Interviewer: The target is a bacterial Inovirus Gp2 family protein: MYTESNVKLSCNALWQKCVLATLYRAAATHPEIKLLQFKLIPGQGINKAIPSLMADFTGELHRLISEYLQCKRRKDQSVEPTPLYYLWSREAVANDTTPYLMVLLLNNDVWCKSREVVVLRNLIEQAWGKVLGEDNSITHLVVYPEVLSLVFDAANTYNAEPGVLEQTARAYIESHATIERHLGCSDF

The starting binder is this nanobody: DVQLVESGGGLVQPGGSLRLSCAASGFTFSDYFMGWFRQAPGKEREFIGSIGPKTPVTFYAVSEKGRFTISRDNSKNTLYLQMNSLRPEDTAVYYCAASRDLFFSGDVYWGQGTLVTVSS

A model of the two together, with the target as the first chain:
């Protein structure tokens, strides 16, 4: 079973299950979840049709995050390594500059402060640059939305209004599934 | 044409409360995520919180947790922001926004803003 595979969805049902499963596993792992969204632009002239591009990106990002957290853990023993949870999508009818829409599901206890968010953005850019083989600044190839992140209390998902997490998943799917897309998630 | 018109801004003393409204027209209000943003002079626009279109799932910026409450009335095409325990740091122009996207990353409609001043 692929955790990062390109699931070619002509059927929304698999995507819905993937999104929801990913959200629930992150909620089971993290007391408070930060959803962080960004776009990854491949750039003109980059050899980007490789099917493993997103696998390489998520692998490199996970490595960088783990390395960063390892350094923090030498000073704070409460920070444990965790899996990287993510979702991504890309329009199926695409050219070299069509972006990948990426969402990370992170432990908010680790990534809640402004300084930590700046570090995280730098790690994202480093991972994308490495995967693209770029040694120049690639800041313009990573694009952030008006609402960079949303935060969920894991206890709130169990005790708050029924279906909040499911409705959030539905809203995310509807935002990204208006046309046929290549899709991936960490739980697949 | 799409319009978002904020109202209810004004001068308020520290510790006070204020309720902002946003009247929407020109689109199907019940299909859109609605959000509040603010911009203090010389600062970047800052997300405050948002509310989902059908089931009112709310999201708040961590910094505003507990003081601000977002609600909507789909029958009146109106979004609300209740602000309590106001501080001088809350002084800003407050903007209403609408998007089909949970993260406000697609087309976003903006209001003109309403000024809130928190001062003795």
């Amino acid at each position: 079973m692929y955790t990062e595979s390109n699931v070619k969805l002509s059927c929304n049902a698999l995507w819905q299950k993937c999104v929801l499963a990913t959200l629930y596993r992150a909620a089971a792992t993290h007391p408070e979840i930060k959803l962080l969204q960004f776009k990854l632009i491949p750039g003109q002239g980059i050899n980007k049709a490789i099917p493993s591009l997103m696998a390489d990106f998520t692998g490199e990002l996970h490595r960088l995050i783990s390395e960063y957290l390892q350094c923090k853990r030498r000073k704070d023993q409460s920070v444990e390594p965790t899996p990287l949870y993510y979702l991504w999508s890309r329009e199926a009818v695409a050219n070299d500059t069509t972006p990948y829409l990426m969402v990370l599901l992170l432990n908010n206890d680790v990534w809640c402060k402004s300084r930590e968010v700046v570090v995280l953005r730098n790690l994202i850019e480093q991972a994308w640059g490495k995967v693209l083989g770029e040694d120049n600044s690639i800041t313009h190839l990573v694009v952030y939305p008006e609402v960079l992140s949303l935060v969920f209390d894991a206890a709130n998902t169990y005790n708050a209004e029924p279906g909040v997490l499911e409705q959030t998943a539905r809203a995310y799917i509807e935002s990204h599934a208006t046309i046929e897309r290549h899709l991936g998630c960490s739980d697949f | 044409d799409v319009q978002l018109v904020e109202s209810g801004g004004g001068l308020v003393q520290p510790g006070g409360s204020l309720r902002l409204s946003c009247a929407a027209s020109g689109f199907t209000f019940s299909d859109y995520f609605m959000g509040w943003f603010r911009q203090a002079p010389g600062k970047e626009r800052e997300f405050i919180g948002s509310i989902g279109p059908k089931t009112p799932v709310t999201f708040y910026a961590v910094s505003e947790k507990g003081r601000f409450t977002i609600s909507r009335d789909n029958s009146k095409n109106t979004l609300y922001l209740q602000m309590n325990s106001l501080r001088p740091e809350d002084t800003a122009v407050y903007y209403c926004a609408a998007s089909r996207d949970l993260f406000f990353s697609g087309d976003v409609y903006w209001g003109q803003g309403t000024l809130v001043t928190v001062s003795s």

How does it sit?

Designer: Its CDR3 loop and framework cover the target's 145–151 stretch, while CDR1 and CDR2 meet the helix carrying Q167 and A171. Binder F103 nestles among target L35, Q37, V103, P145, V147 and L150. Binder R45 and K65 form salt bridges with target E146 and E32, respectively. Numbering is sequential along each chain. All structures and outcomes here are computed, with no measurements behind them.

Interviewer: What comes of T to Y at position 55 with L to F at position 102?

Designer: Predicted affinity is far lower. Binder T55 rests against target Q167, and L102 against target L150 and Y172. The rings may be too bulky, but the variant has no reliable pose to check.

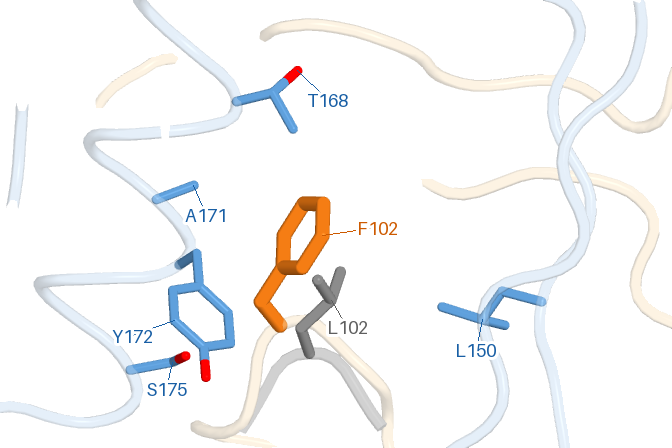
L to F at position 102 near target L150 and Y172, with the old side chain gray, the new orange and target residues blue. Only one of the repeated predictions is pictured each time, with dashes for its possible hydrogen bonds; the text counts only contacts that most of the models share.

Interviewer: And L to H at position 102 with S to Y at position 105?

Designer: Much lower predicted affinity, with no dependable placement. Histidine brings polarity to a hydrophobic contact, and tyrosine replaces a small residue that hydrogen-bonds to target Q37. Either could be responsible.

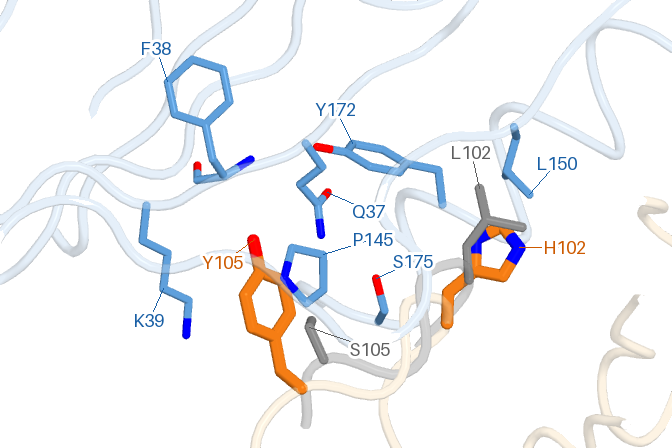
L to H at position 102 and S to Y at position 105, with target Q37, P145 and L150.

Interviewer: What about F to L at position 33 with S to D at position 105?

Designer: Predicted affinity is essentially unchanged. Binder position 33 loses its contact with target A171, while D105 trades the hydrogen bond to target Q37 for a salt bridge with target K39. These effects may cancel. The starting design remains the template, the one each step builds on.

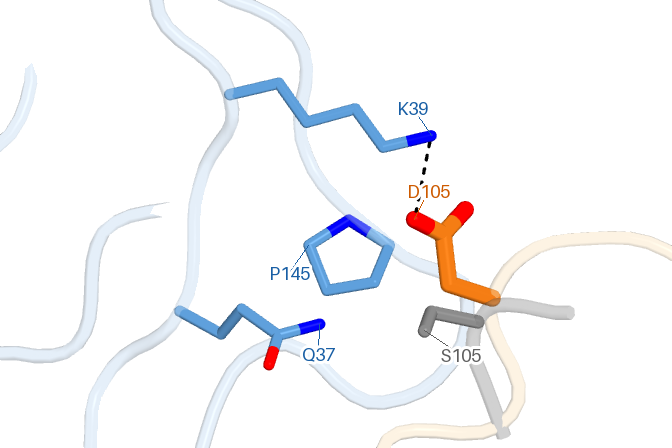
S to D at position 105, with target Q37, K39 and P145.

Interviewer: F to V at position 33 and F to R at position 103?

Designer: They leave predicted affinity far lower and the pose unresolved. Binder F103 occupies a largely hydrophobic patch, where a charge is probably costly, though the ring touching target A171 also goes.

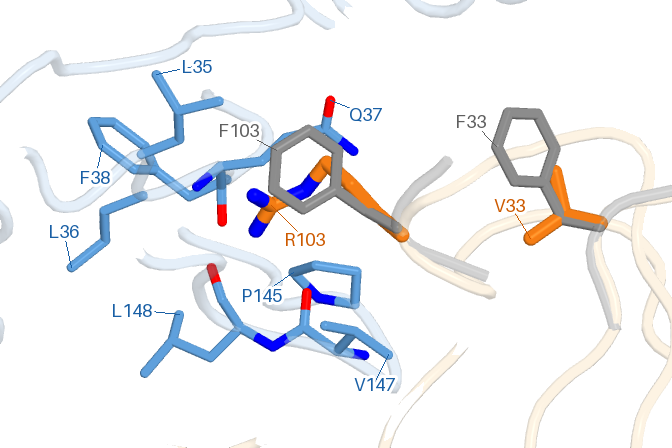
F to R at position 103 and F to V at position 33, overlaid on the earlier pose near target L35 and V147.

Interviewer: How about P to N at position 56 with F to Y at position 59?

Designer: Predicted affinity is far higher, and this becomes the template. Binder Y59 keeps the packing against target L150 and T168, reaches F152 and hydrogen-bonds to T168. Tyrosine plausibly suits this mix of hydrophobic and polar neighbours. Position 56 makes no lasting contact either way, but removing proline could alter the loop.

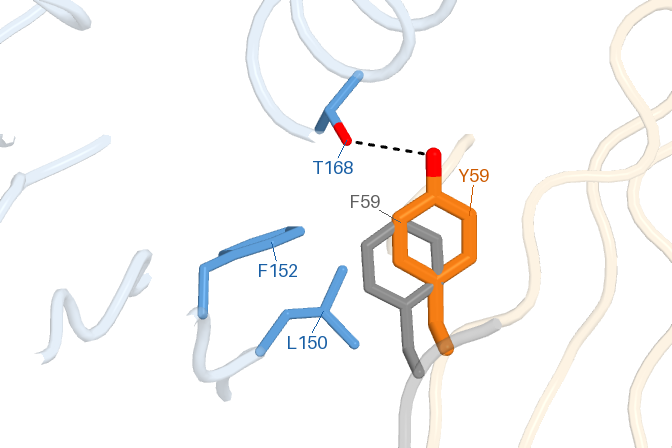
F to Y at position 59, with target L150, F152 and T168.

Interviewer: Next, R to T at position 100 with F to Y at position 103?

Designer: This step gives much lower predicted affinity and no trustworthy pose. Binder R100 only grazes target S175, so I suspect the hydroxyl added to F103's hydrophobic site, although neither substitution is isolated.

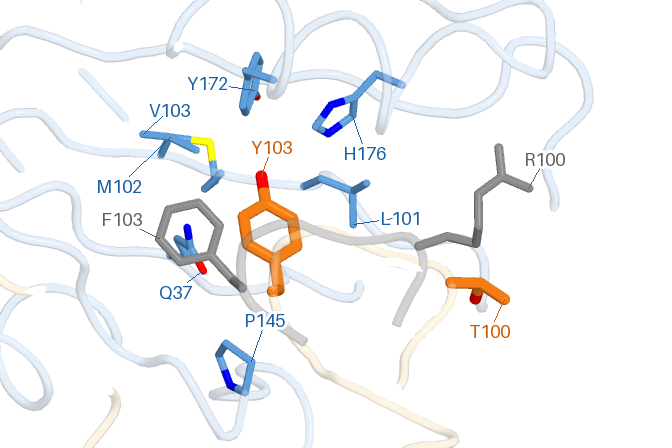
F to Y at position 103 and R to T at position 100, with target Q37, V103 and Y172.

Interviewer: L to V at position 102 and F to S at position 104?

Designer: Predicted affinity drops far lower. In the template, L102 touches target L150, while F104 lies against target E146 and V147, with a backbone hydrogen bond to E146. Smaller side chains probably surrender packing, but their placement is uncertain.

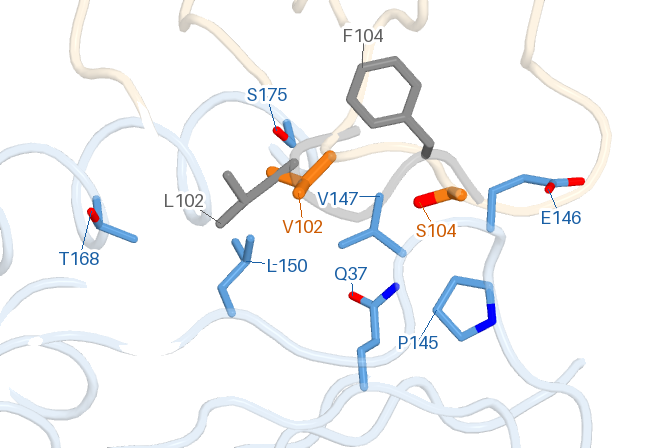
L to V at position 102 and F to S at position 104, overlaid on the earlier pose near target E146, V147 and L150.

Interviewer: And L to K at position 102 with F to Y at position 104?

Designer: Again predicted affinity is far lower, without a settled pose. Lysine would put a charge beside target L150, and tyrosine a hydroxyl near target V147; both neighbours are hydrophobic.

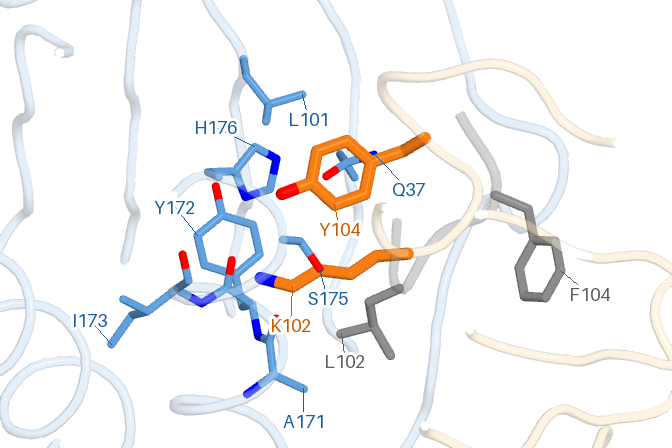
L to K at position 102 and F to Y at position 104, overlaid on the earlier pose near target Q37 and Y172.

Interviewer: What of F to L at position 103 with F to R at position 104?

Designer: The pair has much lower predicted affinity. Both binder rings covering target V147 disappear, and no convincing pose emerges. Leucine stays hydrophobic, so shape may matter, or arginine may account for the loss.

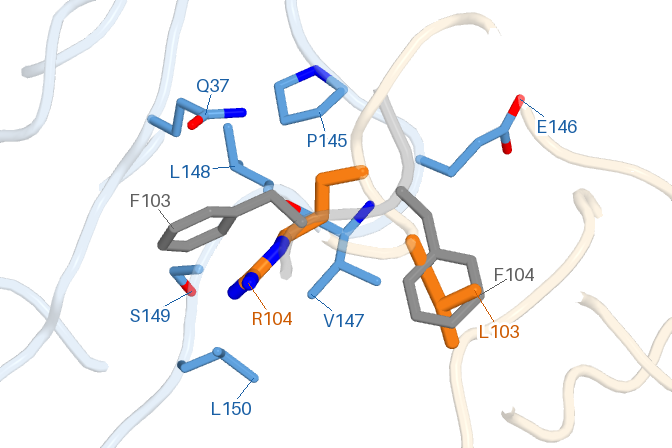
F to L at position 103 and F to R at position 104, overlaid on the earlier pose near target E146 and V147.

Interviewer: K to R at position 54 with R to K at position 100?

Designer: Predicted affinity is higher, so both enter the template. Binder K54 brushes target E174, whereas R54 sits near the like-charged target R170. Position 100 still just grazes target S175. These contacts don't explain the gain.

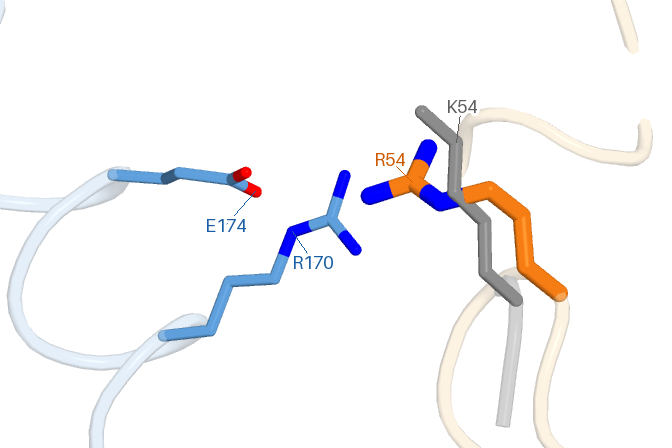
K to R at position 54, with the old binder overlaid on the new pose near target R170 and E174.

Interviewer: What follows from N to G at position 56 with Y to F at position 59?

Designer: Far lower predicted affinity. Binder F59 still meets target L150 and F152 but cannot hydrogen-bond to T168. The binder shifts, gaining some contacts while losing V57's packing against target V164 and Y60's backbone bond to target V151. That supports a role for the hydroxyl, though glycine could also loosen the loop.

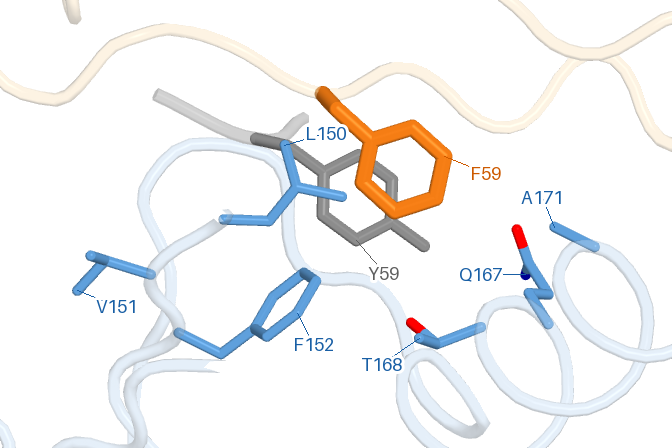
Y to F at position 59, with target L150, F152 and T168.

Interviewer: G to A at position 52 and R to K at position 54?

Designer: Predicted affinity comes out lower. Binder A52 brushes target A171, where glycine has no stable contact, and K54 leans on target E174. However, the pose moves and those same contacts with target V164 and V151 vanish, perhaps outweighing the additions.

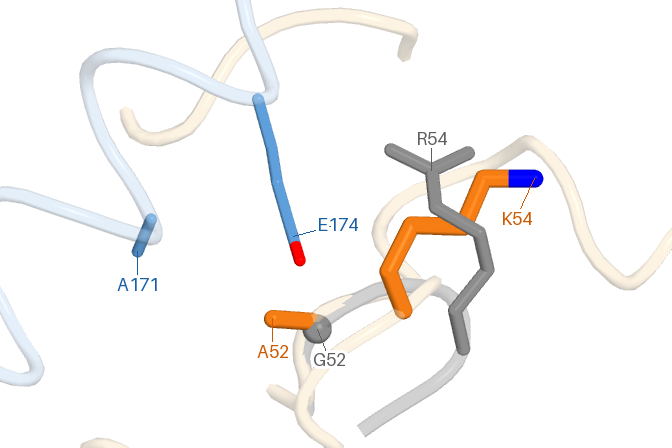
G to A at position 52 and R to K at position 54, with the old binder overlaid on the new pose near target A171 and E174.

Interviewer: How about S to D at position 105 with D to N at position 107?

Designer: Higher predicted affinity makes this the template. Binder S105 only skims target Q37 by now, whereas D105 hydrogen-bonds to it, carboxylates being good acceptors for amides. Position 107 has no persistent contact before or after. Since D105 brings no net gain in its earlier pairing, context or removing the nearby charge may matter.

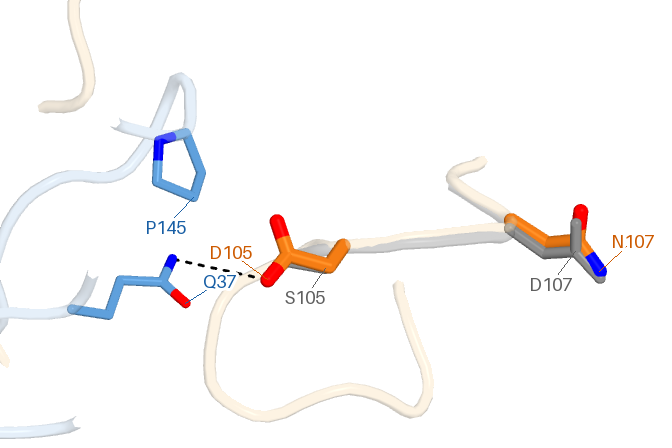
S to D at position 105 and D to N at position 107, with target Q37 and P145.

Interviewer: V to Y at position 57 with L to Q at position 102?

Designer: Here predicted affinity is lower. Binder Y57 keeps target Q167 but loses V164. Binder Q102 keeps target L150 but loses leucine's packing against A171 and Y172 and its backbone bond to S175. The pose shifts, and Y59's hydrogen bond to target T168 goes too. Both positions seem to prefer their aliphatic residues.

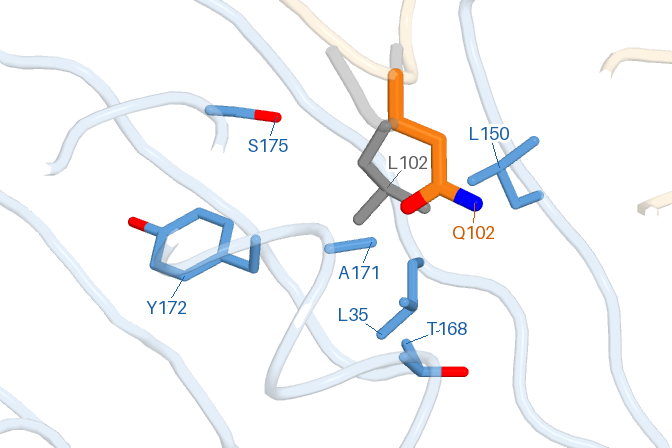
L to Q at position 102, with target L150, A171, Y172 and S175.

Interviewer: And T to D at position 55 with F to V at position 104?

Designer: Predicted affinity is much lower, with no reliable pose. Binder T55 rests on target Q167, but F104 hardly reaches target V147 in this template, so its contacts explain little. The new charge or an altered loop shape might be responsible.

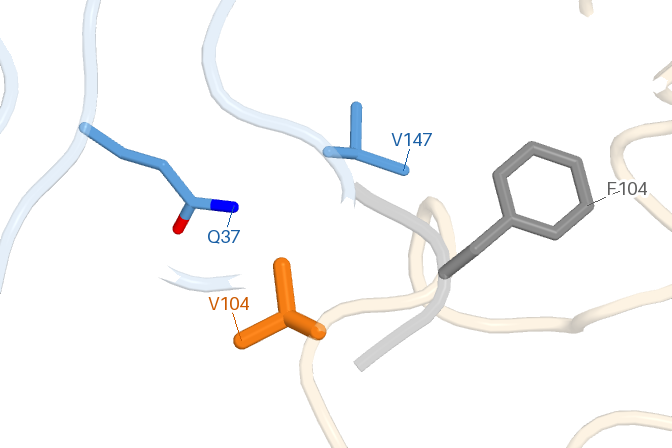
F to V at position 104, overlaid on the earlier pose near target Q37 and V147.

Interviewer: What about V to T at position 57 with D to S at position 105?

Designer: These substitutions give far lower predicted affinity. Binder T57 exchanges packing against target V164 and Q167 for a hydrogen bond to Q167. Binder S105 touches target P145 but loses the Q37 bond, and L102 parts from target Y172. The new contacts apparently cannot compensate.

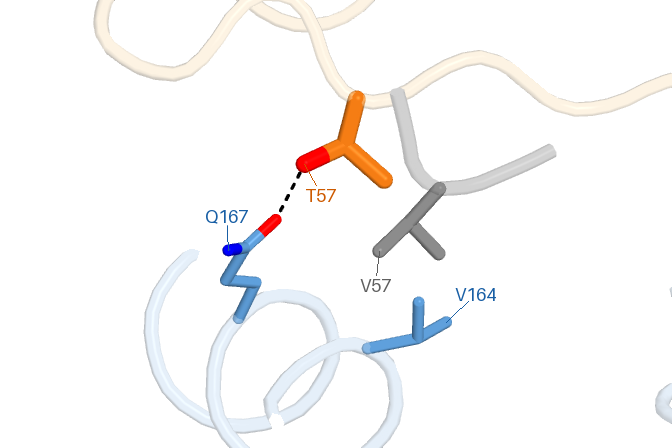
V to T at position 57, with target V164 and Q167.

Interviewer: Which design is best overall?

Designer: The template carrying R54, N56, Y59, K100, D105 and N107, with a confidently modelled interface and far higher predicted affinity than the start: DVQLVESGGGLVQPGGSLRLSCAASGFTFSDYFMGWFRQAPGKEREFIGSIGPRTNVTYYAVSEKGRFTISRDNSKNTLYLQMNSLRPEDTAVYYCAASKDLFFDGNVYWGQGTLVTVSS

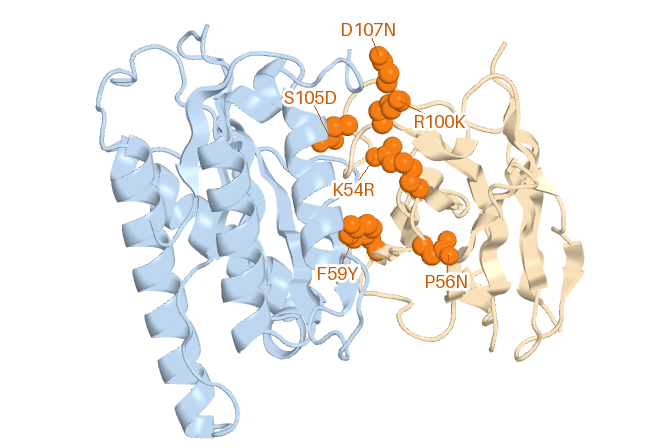
The final complex, with the target pale blue, the binder pale orange and side chains that differ from the start as orange spheres.

Interviewer: So what does this target want from a binder?

Designer: The predictions favor a hydrophobic centre around target L150, supplied by binder F47, Y59, L102 and F103, with F37 against target V147 and V57 against target V164. Around it, they favor hydrogen bonds from Y59 to target T168 and D105 to target Q37. The framework salt bridges persist, though no step tests them.

Substitutions come in pairs, so individual preferences are inferences. Still, the predictions favor keeping leucine at binder position 102 and phenylalanine at 103 and 104. They argue against adding charge or polarity there, resizing those side chains, or shifting the binder away from target V151 and V164.